Designing a nanobody against TssJ

This site on TssJ, a lipoprotein of the bacterial type VI secretion system, poses a mixed chemical problem. Aromatic rings on a helix and nonpolar side chains on strands lie beside charged groups and exposed backbone. A binder must cover the greasy surfaces without leaving buried polar groups short of partners.

Target sequence: MRLRWIFVGLAAMSCLTGCGGAPSASPPTVVNLTIEATPDNNLTVDNKGAPLAIRVYQLAGAAGFNAAEFFPLYNDDDATLKTDLVHRDDFLLAPGASKSETIMPKDNVASIGVFGAYRGFQTAVWRVSFDVVPHKTIKVTVTAGHDGLVLKTDATGPK

Starting nanobody: EVQLVESGGGVVQPGGSLRLSCAASGFTFRNLIGYWYRQAAGIERELIASIFGETITDYVDSVKGRFTISRDNSENTMYLQMNSLRAEDTGLYYCAAEVFTPSSPGQEYWGQGTLVTVSS

In silico complex, binder last:
Amino acid sequence: MRLRWIFVGLAAMSCLTGCGGAPSASPPTVVNLTIEATPDNNLTVDNKGAPLAIRVYQLAGAAGFNAAEFFPLYNDDDATLKTDLVHRDDFLLAPGASKSETIMPKDNVASIGVFGAYRGFQTAVWRVSFDVVPHKTIKVTVTAGHDGLVLKTDATGPK
Amino acid sequence: EVQLVESGGGVVQPGGSLRLSCAASGFTFRNLIGYWYRQAAGIERELIASIFGETITDYVDSVKGRFTISRDNSENTMYLQMNSLRAEDTGLYYCAAEVFTPSSPGQEYWGQGTLVTVSS
Repeated sequence: MRLRWIFVGLAAMSCLTGCGGAPSASPPTVVNLTIEATPDNNLTVDNKGAPLAIRVYQLAGAAGFNAAEFFPLYNDDDATLKTDLVHRDDFLLAPGASKSETIMPKDNVASIGVFGAYRGFQTAVWRVSFDVVPHKTIKVTVTAGHDGLVLKTDATGPK
Repeated sequence: EVQLVESGGGVVQPGGSLRLSCAASGFTFRNLIGYWYRQAAGIERELIASIFGETITDYVDSVKGRFTISRDNSENTMYLQMNSLRAEDTGLYYCAAEVFTPSSPGQEYWGQGTLVTVSS
């Protein structure tokens, strides 16, 4: 009498559909960003390179960033970019130095904006931007040089 | 009129420490970049440390880990703490600042320098 209960618990539900789980998700969105300063970046009056303050913006859209004036963006990027501003990283980039970062933007990020606080902001290219590619890894290089920022796409550049 | 004035230089033995100060007048700090340069006799000025705001710093390799740049915006003063000093650190130390205005390019202002001598 009482020998039948042994059957019940062992079916353990070996039918674990989706137990491999990993293939069910889209690949992450990844941006491998490198910013390279030339030795003559951000010249002083002595014609020597100087450190450049860099901001890397993760943006919900680039229109506000690309339309902004230098000083509103430099002094008050929260008020200038509003809801387009998702995230900001700041650093100093010495002449001839480089900095790389891996960005895994959230789903609401459409673009990356790079801002450089050039002494000669009236004539230098002090901003560039590019779109993320959802669920892909892209490699982007920005050169911070004598005349400003240049988007250099050596991984995706002219071939 | 914008002025930067360095102080705190002097003679120190190898392994010693000094703290340089850079007092600013004629402007208030706002999103500016501060610098320390040094110049040994017969060579060009070398940028050694920089600070953006209060916390974003950068150093050349030869001073990294030994020197610390900082600022106190309430005193309008920038500092360079120099530890583990070596003979090759001897030179004239300049502070500088990059100041932006809406109507002009970022302008660079320099102090006159303070001498640091590291000798045994």

Numbering is sequential along each chain, not by antibody convention. Initially, the nanobody's CDR1 and CDR2 cover target Pro51, Ala53 and Leu92, while CDR3 meets target Phe71, Tyr74 and Arg119. All structures and outcomes here are computed, not measured. Each round makes substitutions in the reference, the best nanobody so far, and is judged against it.

1. Is there any binding benefit from Ile56→Ser, Pro102→Tyr and Glu108→Asp? Prediction: Yes, a benefit. In CDR2, Ser56 gives up contact with target Leu92 but hydrogen-bonds to the Asp90 backbone. In CDR3, Tyr102 still meets target Phe71, and Asp108 keeps the salt bridge to target Arg119. The new hydrogen bond may help, though no substitution is isolated. This variant becomes the reference.

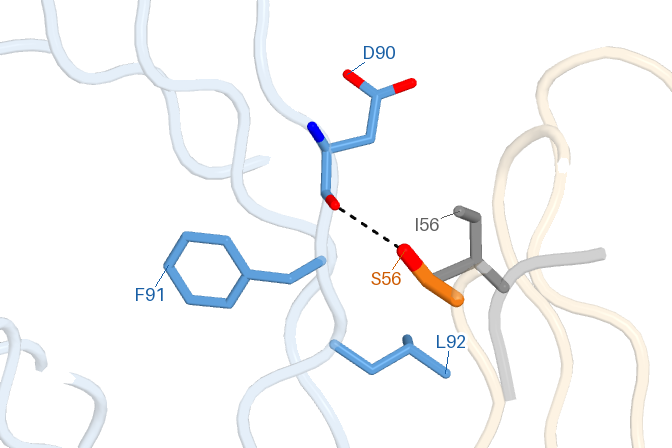
Ile56→Ser beside target Asp90, Phe91 and Leu92, with the old side chain gray, the new one orange and target residues blue. Dashes in these pictures mark polar contacts in a single prediction; the description keeps to bonds found in a majority of the models.

2. Does the variant with Asn31→Leu, Ile33→Val and Tyr102→Leu bind less well than the reference? Prediction: Yes, less well. In CDR1, Leu31 cannot make asparagine's hydrogen bond to the target's Asn75 backbone, and the shorter Val33 no longer reaches target Ala53. Leu102 stays against target Phe71. Either CDR1 loss could contribute.

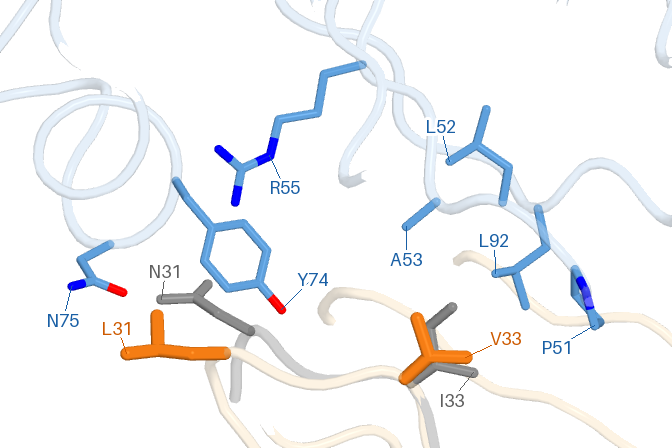
Ile33→Val and Asn31→Leu near target Ala53, Tyr74, Asn75 and Leu92.

3. True or false: Tyr35→Gln changes binding very little. Prediction: False; binding deteriorates. This CDR1 tyrosine rests on target Pro51 and hydrogen-bonds to target Arg119. Glutamine only grazes the proline and loses the bond. Aromatic faces stack well on proline, so tyrosine probably suits both partners at once.

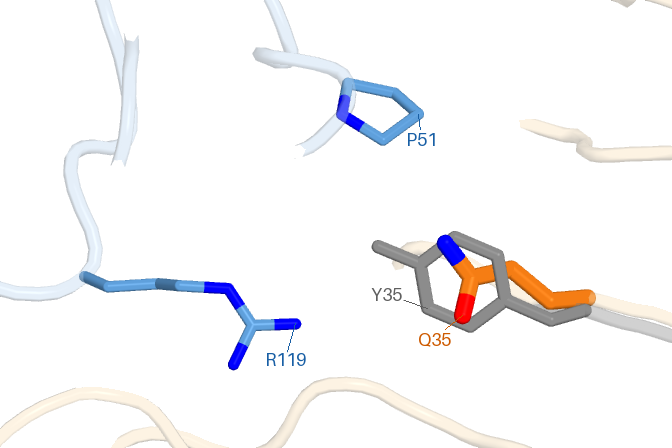
Tyr35→Gln with target Pro51 and Arg119.

4. Does Asp58→Ile leave affinity unchanged? Prediction: No, affinity actually increases. The CDR2 aspartate hardly engages the target, whereas isoleucine settles against target Pro51, Leu92, Leu93 and Ala94. Hydrocarbon likely suits this nonpolar patch better than a charge does. Although binder Asn31 loses its hydrogen bond to target Asn75, Ile58 joins the reference.

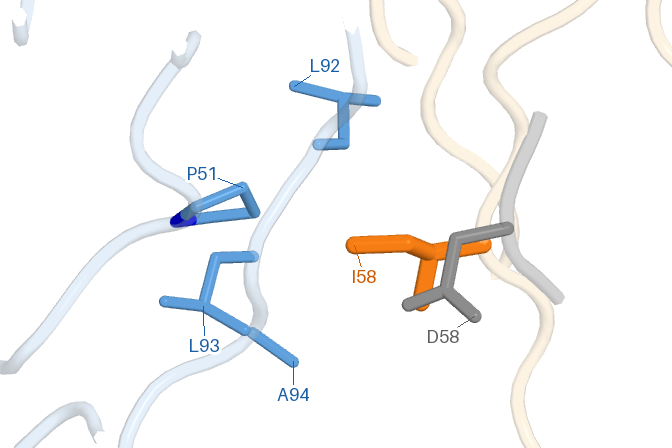
Asp58→Ile with target Pro51, Leu92, Leu93 and Ala94.

5. I only have budget for variants expected to improve binding. Does Phe100→Leu qualify? Prediction: It doesn't; binding is flat. At this CDR3 position, leucine retains target Phe71, Tyr74 and Arg119 but loses Phe70, Ala117, Tyr118 and Phe121. A smaller hydrophobic side chain apparently suffices. The reference keeps Phe100.

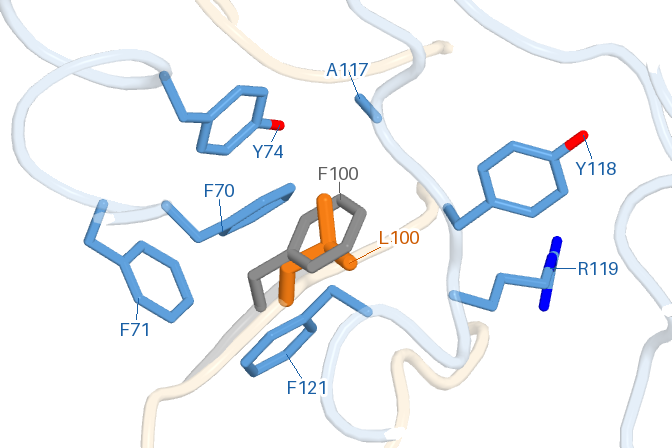
Phe100→Leu among target Phe70, Phe71, Tyr74, Arg119 and Phe121.

6. Do Asn31→Leu, Ser56→Arg and Thr101→Pro together strengthen, weaken or preserve binding? Prediction: They weaken it greatly, by this estimate. The variant cannot be placed reliably on the target, so contacts offer no explanation. Lost polarity in CDR1, a bulky arginine near target Phe91 and a proline constraining CDR3 are all possible causes.

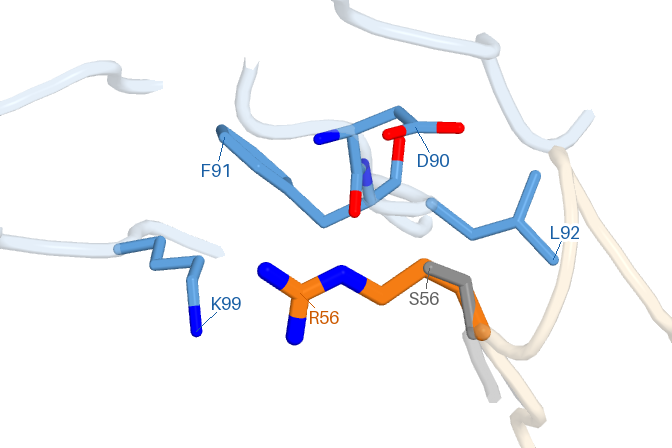
Ser56→Arg, laid onto the earlier design's pose, near target Asp90, Phe91 and Leu92.

7. Does binding gain anything from Phe52→His, Tyr102→Leu and Asp108→Asn? Prediction: Nothing. The set is a severe liability, and no trustworthy complex emerges. In the reference, Phe52 of CDR2 covers target Ala53, Asp90 and Leu92, and Asp108 pairs with target Arg119. A more polar ring and a neutral amide might undermine both regions.

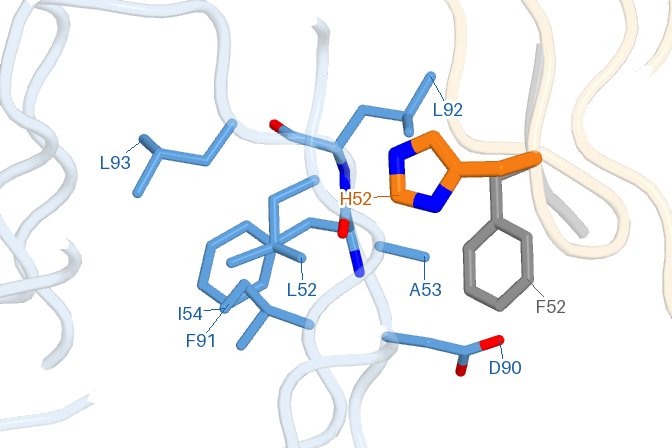
Phe52→His, superimposed on the earlier design's pose, near target Ala53, Asp90 and Leu92.

8. Does the variant with Glu98→Tyr, Tyr102→Val and Ser104→Arg bind less well than the reference? Prediction: No, about as well. Within CDR3, Tyr98 trades a salt bridge with target Arg119 for a hydrogen bond to its backbone, while Gly106 loses its own bond there. Val102 still meets target Phe71, and Arg104 only skims target Gln122. Gains and losses may cancel, and the reference stands.

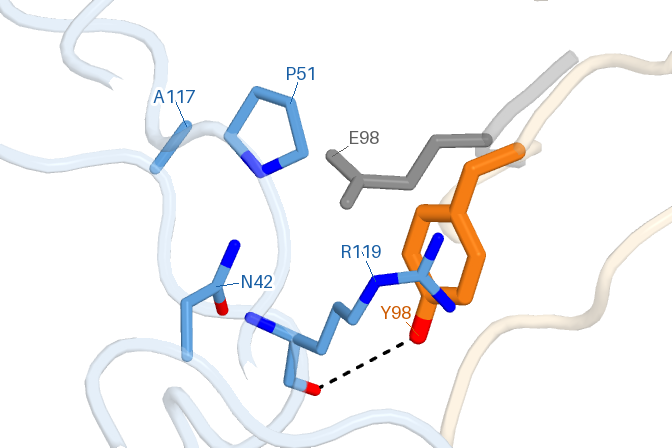
Glu98→Tyr with target Asn42, Pro51, Ala117 and Arg119.

9. True or false: Asn31→Glu, Leu32→Asp and Asp108→Gln make little difference to binding. Prediction: False; binding deteriorates sharply. The variant's placement is too uncertain to read contacts from. Acidic CDR1 residues may be costly to bury near target Tyr74, and Gln108 lacks the charge for a salt bridge with target Arg119.

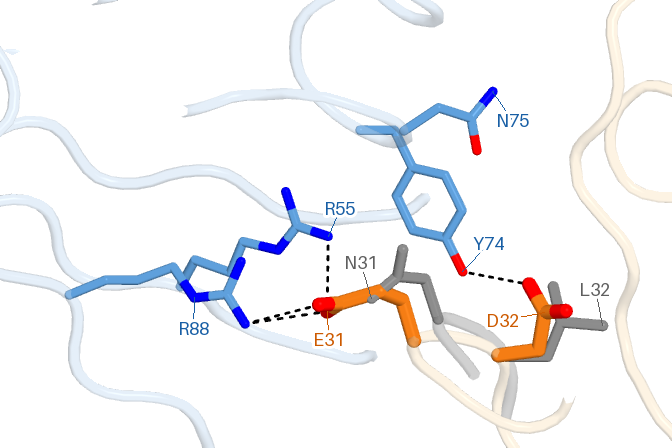
Asn31→Glu and Leu32→Asp near target Arg55, Tyr74, Asn75 and Arg88.

10. Does Tyr102→Leu alone leave affinity intact? Prediction: Yes, affinity is intact. Leucine lies against target Phe71 as tyrosine does, suggesting that the setbacks in rounds 2 and 7 involve the accompanying substitutions. Tyr102 stays in the reference.

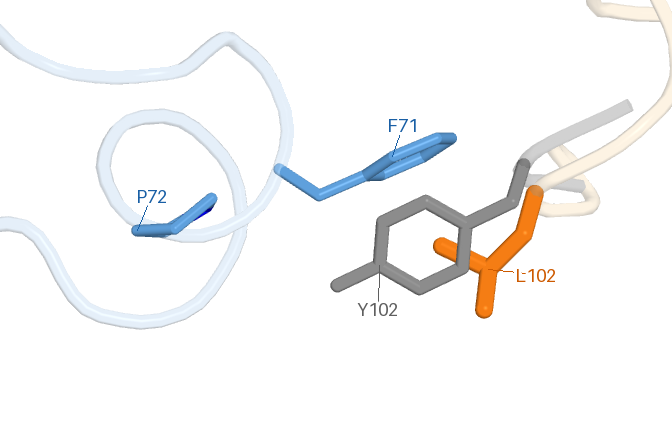
Tyr102→Leu beside target Phe71 and Pro72.

11. If I can only afford predicted improvements, does Pro105→Arg qualify? Prediction: It doesn't; binding is level. The CDR3 proline sits at the fringe of the interface, while arginine reaches target Arg119 and hydrogen-bonds to the target's Leu43 backbone. Neighboring positive charges or a looser loop may offset these additions. The reference is unchanged.

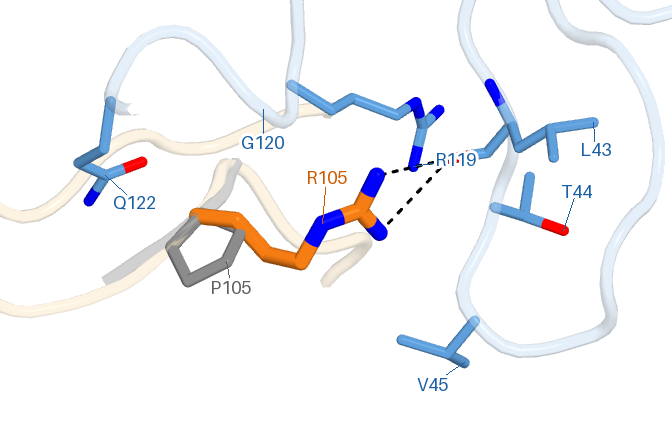
Pro105→Arg with target Leu43, Arg119, Gly120 and Gln122.

12. Would Ile51→Gln strengthen, weaken or preserve binding? Prediction: It preserves it, by this estimate. Either CDR2 residue makes only glancing contact with target Leu92, which probably explains why polarity matters little here. The substitution is not kept.

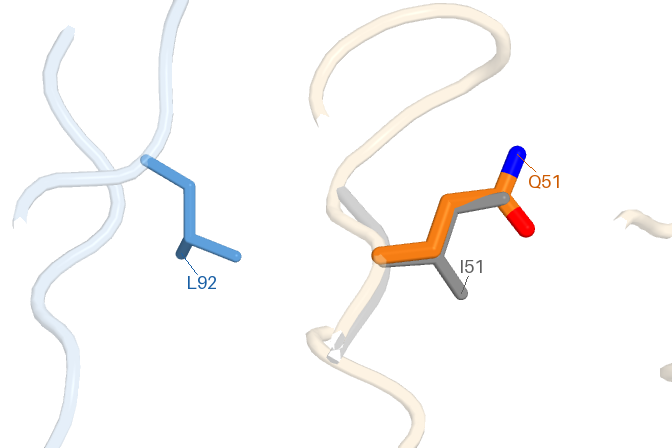
Ile51→Gln near target Leu92.

13. Any binding benefit from Tyr102→Arg? Prediction: No benefit, no harm. Arginine also leans on target Phe71, plausibly through the hydrocarbon part of its side chain. The reference stands.

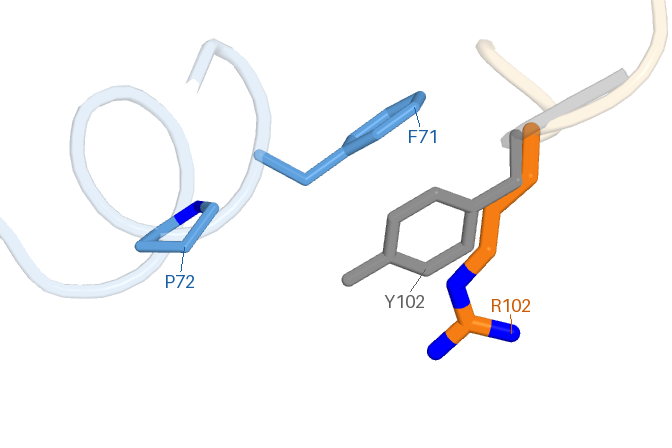
Tyr102→Arg beside target Phe71 and Pro72.

14. Does the Tyr102→Pro variant bind less well than the reference? Prediction: No, just as well. The original proline maintains contact with target Phe71, which suggests that round 1 owes its gain more to Ser56, Asp108 or both. The reference retains tyrosine.

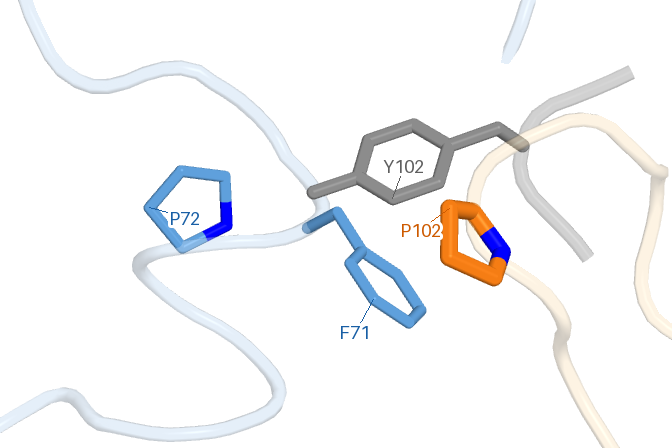
Tyr102→Pro beside target Phe71 and Pro72.

15. True or false: Leu32→Val, Ser50→Trp and Tyr102→Leu hardly alter binding. Prediction: False; binding deteriorates greatly. Trp50 in CDR2 presses on target Pro51 and Leu92, which serine only brushes. Meanwhile, binder Leu47 and Ile58 lose target Pro51, and Ile58 also loses target Ala94. Val32 remains marginal at target Tyr74, and Leu102 is tolerated alone, so crowding by tryptophan is a plausible but unisolated cause.

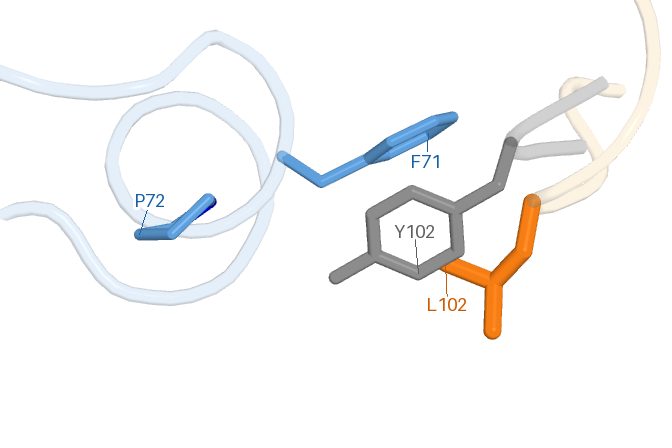
Tyr102→Leu with target Phe71 and Pro72.

16. Do Ile33→Phe, Tyr35→Leu and Gly53→Asn leave affinity intact? Prediction: No, affinity drops. Phe33 exchanges target Ala53 for Pro51, and Leu35 loses tyrosine's hold on target Pro51 and Arg119. Asn53 in CDR2 adds a hydrogen bond to target Asp90, apparently without compensating. The result echoes round 3, though any of these substitutions may contribute.

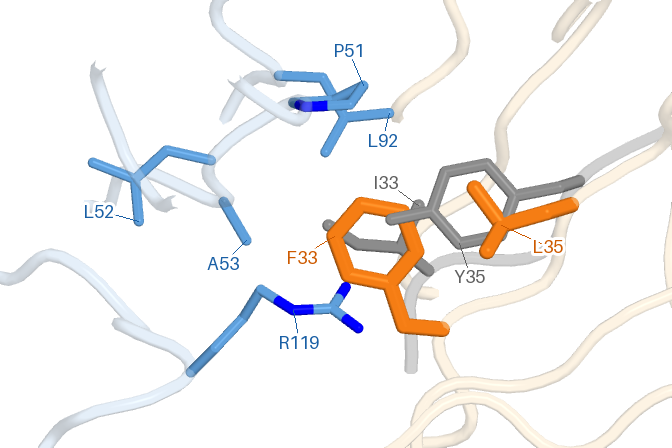
Ile33→Phe and Tyr35→Leu with target Pro51, Ala53, Leu92 and Arg119.

17. On a budget reserved for better predicted binders, do Phe100→Leu, Thr101→Ser and Pro105→Arg qualify together? Prediction: They qualify; binding goes up. Leu100 loses target Tyr118 and Phe121 but keeps Phe70, Phe71, Tyr74, Ala117 and Arg119. Replacing a peripheral threonine, Ser101 bonds through its backbone to target Gln122. Arg105 bonds to the target's Leu43 backbone and lies along its Arg119 and Gly120. Leu100 and Arg105 are each neutral alone, so serine or the combination may let CDR3 seat better. This variant becomes the reference.

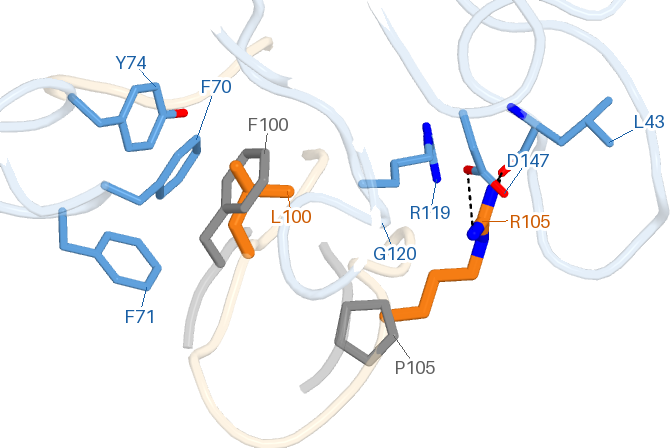
Phe100→Leu and Pro105→Arg with target Leu43, Phe70, Phe71, Tyr74 and Arg119.

The round 17 design is the best overall, with a confidently modelled interface and far better predicted binding than the start. It carries Ile56→Ser, Asp58→Ile, Phe100→Leu, Thr101→Ser, Pro102→Tyr, Pro105→Arg and Glu108→Asp.

Final nanobody: EVQLVESGGGVVQPGGSLRLSCAASGFTFRNLIGYWYRQAAGIERELIASIFGETSTIYVDSVKGRFTISRDNSENTMYLQMNSLRAEDTGLYYCAAEVLSYSSRGQDYWGQGTLVTVSS

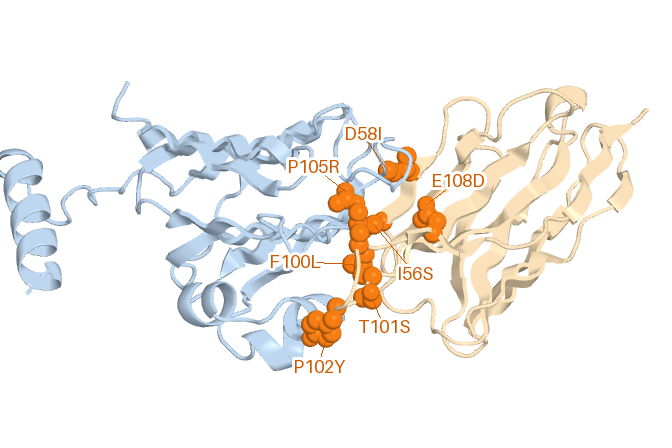
The final complex, with the target pale blue, the binder pale orange and side chains that differ from the start as orange spheres.

What does TssJ want from a binder? Over target Pro51, Ala53, Leu92 and Ala94, the predictions favor closely fitted nonpolar side chains. The clearest evidence supports binder Ile58 and Tyr35, whose hydroxyl can also reach target Arg119. Binder Ile33, Leu47 and Phe52 complete this surface, with small, polar Ser56 at its edge.

Around target Arg119, the favored design supplies acidic Glu98 and Asp108, although one variant with Tyr98 holds level. Binder position 100 accepts leucine or phenylalanine against the target's aromatic helix, and Leu100, Ser101 and Arg105 are favored as a set. Binder position 102 tolerates varied side chains.

The predictions argue against replacing binder Tyr35 with glutamine or returning aspartate to position 58. With less certainty, because these substitutions come in groups, they also discourage great bulk at binder position 50 or 56, histidine at 52, proline at 101, acids at 31 and 32, replacing Asn31 or Ile33, and removing the negative charge at 108.